# Editing a minibinder against a Chloroflexota 4Fe-4S ferredoxin-type domain-containing protein

Our target: MDSELIQQIRNQARDLLESGTVKGVIGYERASDGLTARPFFAYEPAAVERLIFDETCSHNLARYLVDKKNEKMAVVVKPCDSRAINLLLNEEQIKRDMVFVIGVTCPGVVETSWNHKDEELQARCKTCQLVEPPVYDFLAKGEAVERPQGEPYLDVQEMESKPITERKAFWSEQFDRCIRCYACRQVCPGCYCPECFVEQLNPLWVGIRIAPKENELWQIMRAFHLAGRCIGCDECERVCPVDIPLSLLNRKLEKEVKELFDFQAGLNPEEQPPLATFKKEEKLGFEE

The starting binder: MSKKDKLLEIFFDIDDEEIREKIFKLQKKLIKILPEKGSNVGKIYSRLLKKFEEFKYLIFFNFLAHAVHEVKKIGDEEAIEILKELFDILKNN

In silico complex, binder last:
């Protein structure tokens, strides 16, 4: 745990709360297991002493800004999580002057185990090249860490090398395990619609019962709605109680959008996703 | 068929050419009427399909996801019925 990085976060959070600049600060605290981190909302200066940051800080805290959009909040973000802030700003779900962004330089986050031994970087961190958040008001700086040089999309390439019948069987089996709990929707910063199509009863797009083809339709519709809007945080996979490899589907779509449009979500605050709604006239990311 | 075109066969088991033609015909119909009913989503997807025809399956699924929101917003019965038919095909194939 980098004590100088944590102190920078705490000092900035304290100043914001003492001055009344923000109503609260969204950060991380030590979880009840004493080993991992969890989301924490500090509403008074004394509470900032609970703020931490370390390699267990997996959660994308930007999701909470939608729930707090009527209050001026500060949020602690990793470089990857701050991409979600740009997404939310671009899609007009939050206002820039209602959020103070406490960015951190991130050494990567690890997969956690019950004994915390032999921890490896999360798959997303093995290919991550973001050193600095693409948006911030303050940057807490930790020790410089060399970014891993893992090959992006290796998991997608491996799946695509298999025969179509094998790929079809794999995804059918995965989606058949879905229990329609919607945890994946709830944690996603891009899934902020107050009434999702899967929950609509008039019209009834997807039936209420758990059925294999309707599970498949739900998961495909969710993922494709997020094409060009996914920031790769993998929260949806981490919360899935039946371990559907949602990140593999998300990365496949990210690869397609990158190759087709030369675009990645949330890296440039002034660039709209190429598959966004038609409400604004704009060029695609290439020949027009 | 390109690997982009295999998405219907992988996820929805739609390898019947007649069924594939039907879903794309319904998509084109919806793309055409949405601007007439106050939504410009159809104009965007018409342009995307014209420019990137070889990625029509990626565009189709992305369009379907956005069309659900648009047809409910405009409240047009013809557009809703077209989208219902698309969903019925996907749920049964």

Nobody measured binding here: every structure and outcome was a computed prediction.

## Aspartate in place of Lys51, lysine in place of Ile80

Binder Lys51 had no regular partner, and Ile80 grazed target Pro203 and Trp205. This mutant was predicted to engage the target less strongly than its parent, the best design so far. The binder sat differently, with Asp51 near target Glu256 and Lys80 out of contact. Like-charge repulsion may have contributed.

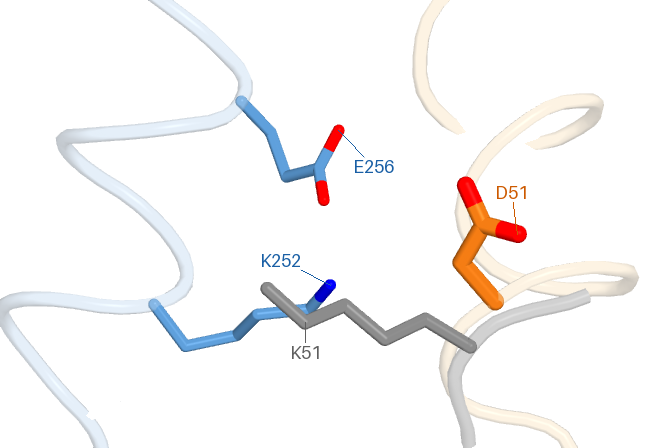
Aspartate (orange) in place of Lys51 (gray, overlaid on the new pose), with target Lys252 and Glu256 (blue). Throughout, dashed lines are the polar contacts of just the one model drawn; the text goes by what most predictions agree on, which may be fewer bonds.

## Glutamate in place of Leu90

Binder Leu90 rested against target Leu217. Here was the takeaway for glutamate: predicted binding deteriorated. Glu90 found no partner and the pose changed, probably because a charge suited that greasy spot poorly.

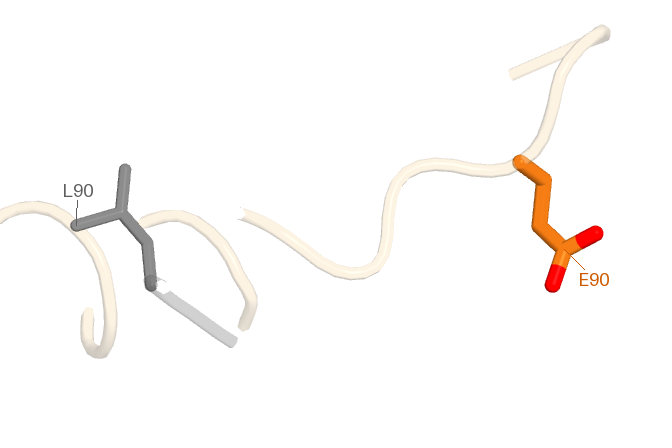
Glutamate in place of Leu90, with the parent overlaid on the new pose.

## Aspartate in place of Glu70

Binder Glu70 made no lasting contact. With aspartate, the modelled binder appeared to bind about as tightly. Asp70 also stayed free, so its shorter reach presumably mattered little.

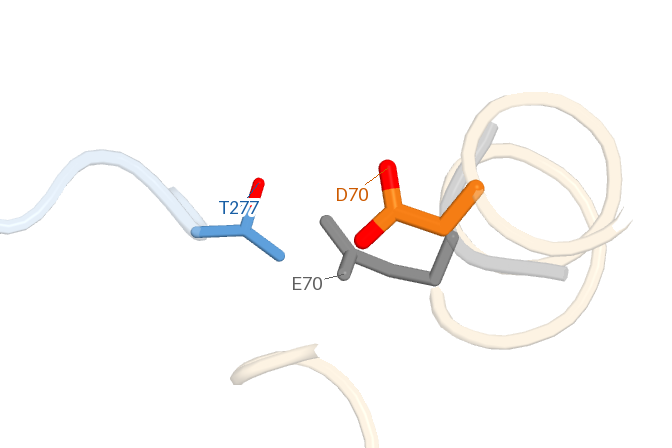
Aspartate in place of Glu70, with target Thr277.

## Tyrosine in place of Leu48, leucine in place of His66

Binder Leu48 lay against target Phe261, and His66 against target His225. What these edits did to predicted binding was leave it much as it was. Tyr48 met target Leu275 and hydrogen-bonded to the neighboring Pro274 backbone, while Leu66 only brushed target His225. Gains and losses may have cancelled.

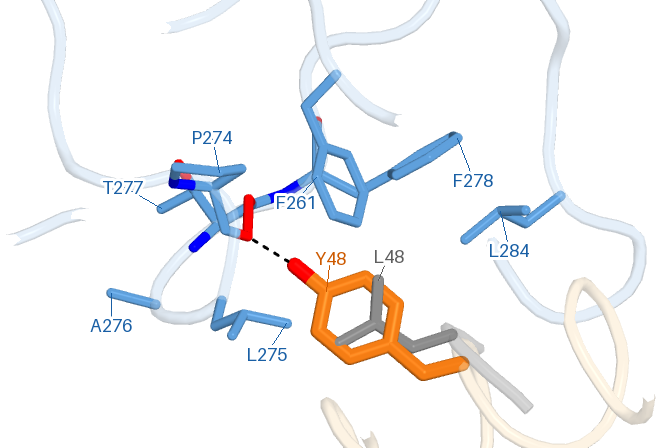
Tyrosine in place of Leu48, with target Phe261, Pro274 and Leu275.

## Histidine in place of Phe11, tryptophan in place of Asp13

Binder Phe11 nestled among target Trp171, Phe175, Ile220 and Leu249, while Asp13 formed a salt bridge with target Lys168. Together, the edits were likely neutral for predicted binding. In a shifted pose, His11 kept only target Trp171, and Trp13 met target Ile164 and hydrogen-bonded through its backbone to Lys168. Perhaps one edit compensated for the other.

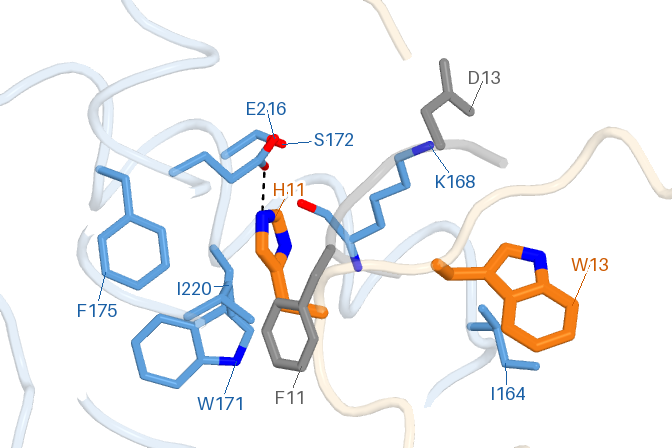
Histidine in place of Phe11 and tryptophan in place of Asp13, with target Ile164, Lys168 and Trp171.

## Methionine in place of Lys51, valine in place of Asn62

Binder Lys51 was unengaged, but Asn62 touched target Leu275 and hydrogen-bonded to the target's Phe224 backbone. It seemed from the prediction that this mutant bound far less strongly than the parent. In a different pose, Met51 met target Lys252 and Glu256, and Val62 met target Met221 and Phe224. Valine's side chain cannot form hydrogen bonds, but either edit could have moved the binder.

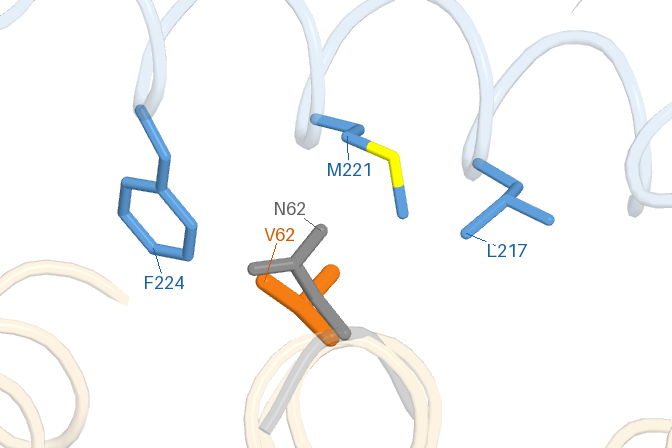
Valine in place of Asn62, with target Leu217, Met221 and Phe224 and the parent overlaid.

## Glutamate in place of Asp13, leucine in place of Ala65

Binder Asp13 paired with target Lys168, and little Ala65 sat against target His225. This mutant was computed to engage the target less strongly than the parent. The pose shifted: Glu13 traded the salt bridge for target Ile164, and Leu65 reached target Phe197, Met221 and His225. Crowding or the lost bridge might have outweighed the added packing.

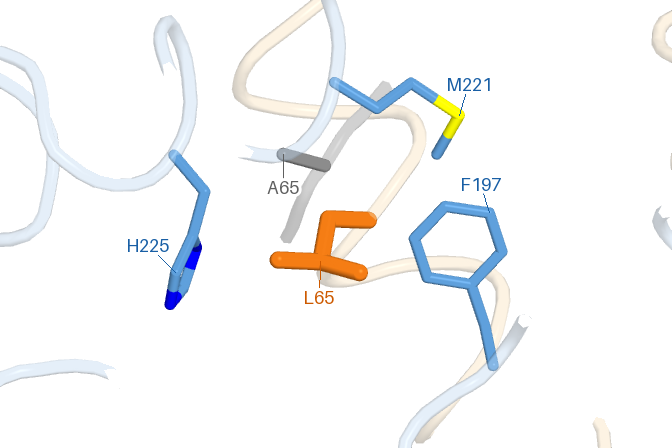
Leucine in place of Ala65, with target Phe197, Met221 and His225.

## Leucine in place of Lys51

Our parent was still the starting binder, whose Lys51 lacked a partner. The takeaway for leucine: predicted binding improved, and this mutant became the parent. Leu51 settled against target Phe286, and binder Leu7 picked up target Leu253, although some other contacts lapsed. A nonpolar side chain probably gave that aromatic ring a better surface to lie on.

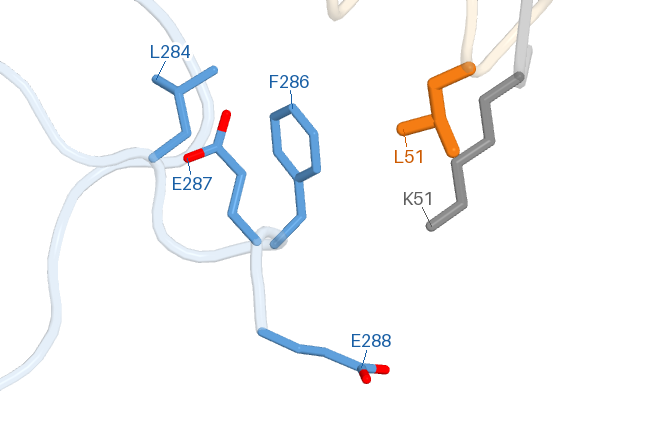
Leucine in place of Lys51, with target Leu284, Phe286 and Glu287.

## Aspartate in place of Glu9, serine in place of Asn40

Binder Glu9 now touched target Ile164 and paired with target Arg167, while Asn40 hydrogen-bonded to the target's Lys280 backbone. With both shortened, the modelled binder appeared to bind about as tightly. Neither replacement held a contact, which suggested those interactions were dispensable.

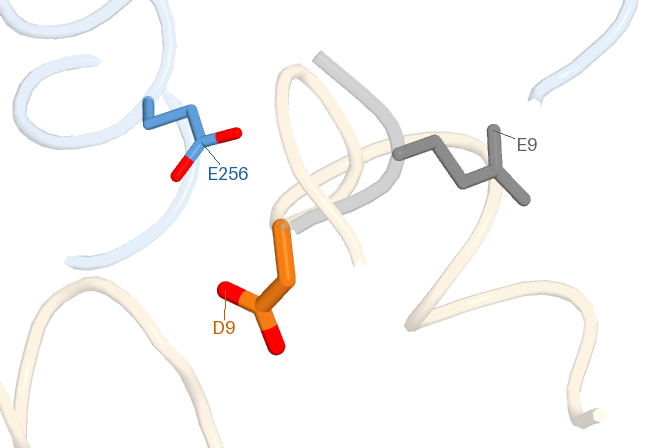
Aspartate in place of Glu9, with target Glu256 and the parent overlaid.

## Histidine in place of Arg47, glutamate in place of Phe61

Binder Arg47 formed a salt bridge with target Glu287, and Phe61 pressed against target Ile220 and Phe224. What these edits did to predicted binding was weaken it severely. No reliable placement emerged, so there were no contacts to read. A charge facing a hydrophobic patch was a plausible cause, though histidine may have contributed.

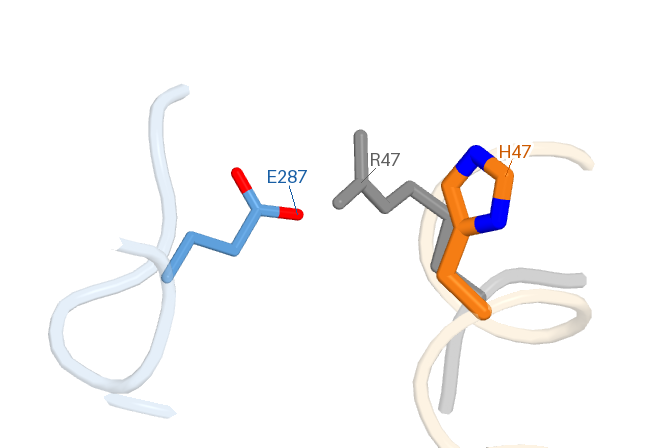
Histidine in place of Arg47, overlaid on the parent's pose, with target Glu287.

## Lysine in place of Arg47, aspartate in place of Tyr57

Binder Arg47, remember, paired with target Glu287, while Tyr57 just skimmed target Phe224. These edits were likely beneficial for predicted binding, and both were carried forward. Lys47 kept the salt bridge, Asp57 stayed free, and the binder's Phe12 backbone gained a hydrogen bond to target Lys213. Contacts at the edited positions did not explain the gain.

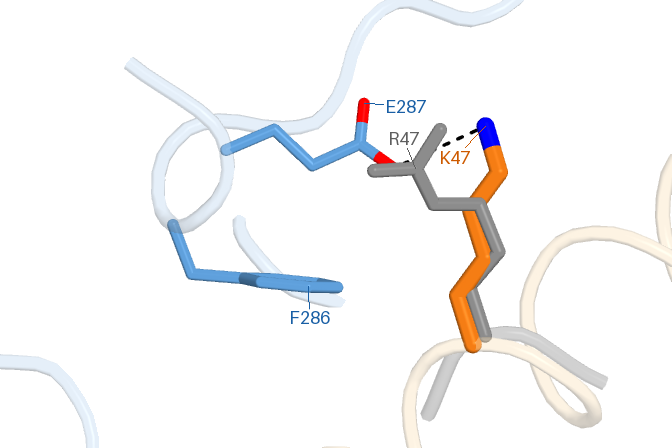
Lysine in place of Arg47, with target Phe286 and Glu287.

## Threonine in place of Asn40, tyrosine in place of Phe55

By now binder Asn40 only grazed target Lys280 and Glu281, and Phe55, in a loop, had no stable contact. It seemed from the prediction that this mutant bound more strongly than the parent, which it replaced. Thr40 brushed target Thr277 and Lys280, while Tyr55 leaned on target Leu260. Binder Tyr45 gained a hydrogen bond to the target's Leu275 backbone, though binder Asn62 lost its own to target Phe224. The new contacts may have helped, but neither edit was tested alone.

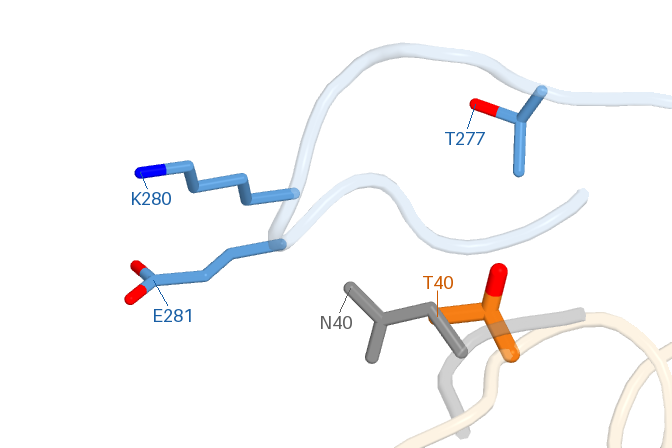
Threonine in place of Asn40, with target Thr277, Lys280 and Glu281.

## Lysine in place of Phe61

Binder Phe61 still covered target Ile220 and Phe224. The lysine mutant was predicted to engage the target far less strongly than the parent. Lys61 retained only target Phe224. Both charges had now fared badly here, pointing to a need for nonpolar bulk.

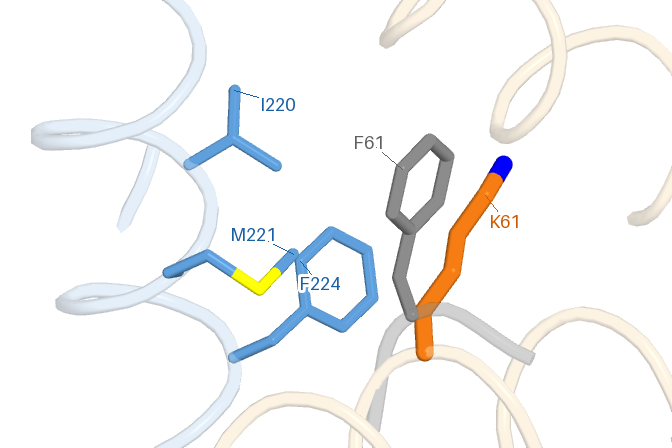
Lysine in place of Phe61, with target Ile220, Met221 and Phe224.

## Glutamate in place of Phe12

Besides its backbone bond to target Lys213, binder Phe12 lay across target Glu216, Leu217 and Ile220. The takeaway for glutamate: predicted binding deteriorated sharply. The pose shifted, leaving Glu12 scarcely reaching target Ile164. The edit probably both removed hydrophobic packing and introduced repulsion from target Glu216.

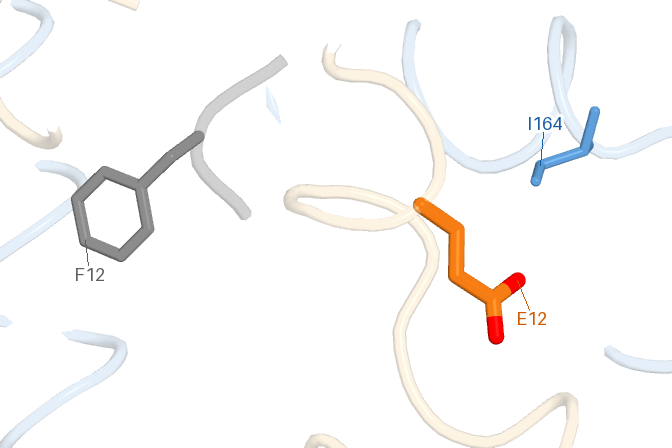
Glutamate in place of Phe12, with target Ile164 and the parent overlaid.

## Leucine in place of Phe61, lysine in place of Ile80

Binder Phe61 spanned target Ile220 and Phe224, and Ile80 rested on target Pro203. These edits were likely detrimental to predicted binding. Leu61 kept target Phe224 but missed Ile220, and Lys80 merely grazed target Pro203 and Trp205. Leucine was perhaps gentler than a charge yet too small to replace the ring, though Lys80 could have shared the blame.

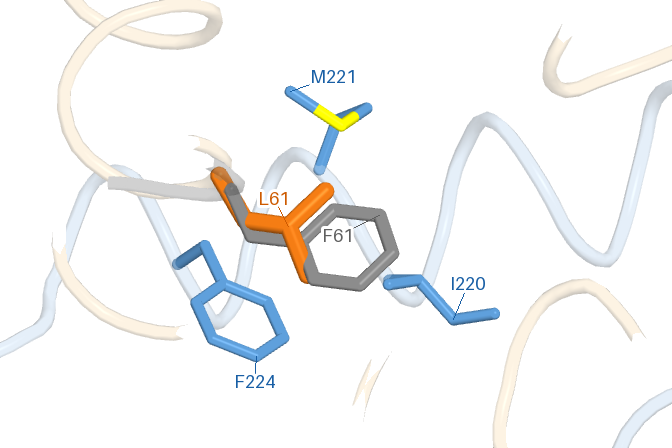
Leucine in place of Phe61, with target Ile220, Met221 and Phe224.

## The edits carried forward

The best design had threonine in place of Asn40, lysine in place of Arg47, leucine in place of Lys51, tyrosine in place of Phe55 and aspartate in place of Tyr57. Its interface was confidently modelled, and its predicted binding was far better than the starting binder's.

Its sequence: MSKKDKLLEIFFDIDDEEIREKIFKLQKKLIKILPEKGSTVGKIYSKLLKLFEEYKDLIFFNFLAHAVHEVKKIGDEEAIEILKELFDILKNN

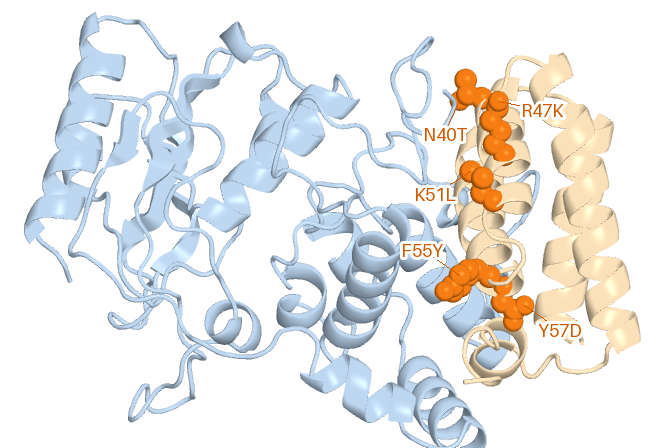
The final complex, with the target pale blue, the binder pale orange and the changed side chains as orange spheres.

So what did this target want? The predictions favored large nonpolar side chains at binder positions 12 and 61, where phenylalanines covered the target helix bearing Leu217, Ile220 and Phe224. They also favored leucines at binder positions 51 and 90, against target Phe286 and Leu217 respectively. Binder Val68 and Phe87 packed around target Trp205, and binder Lys72 and Lys91 paired with target Glu195 and Glu214, though those positions went untested.

The predictions argued against lysine at binder position 61 and glutamate at 12 or 90, and probably against any charge on that hydrophobic face. Less certainly, because the edits came in pairs, they disfavored aspartate at 51, glutamate or leucine at 61, valine at 62, extra bulk at 65 and lysine at 80.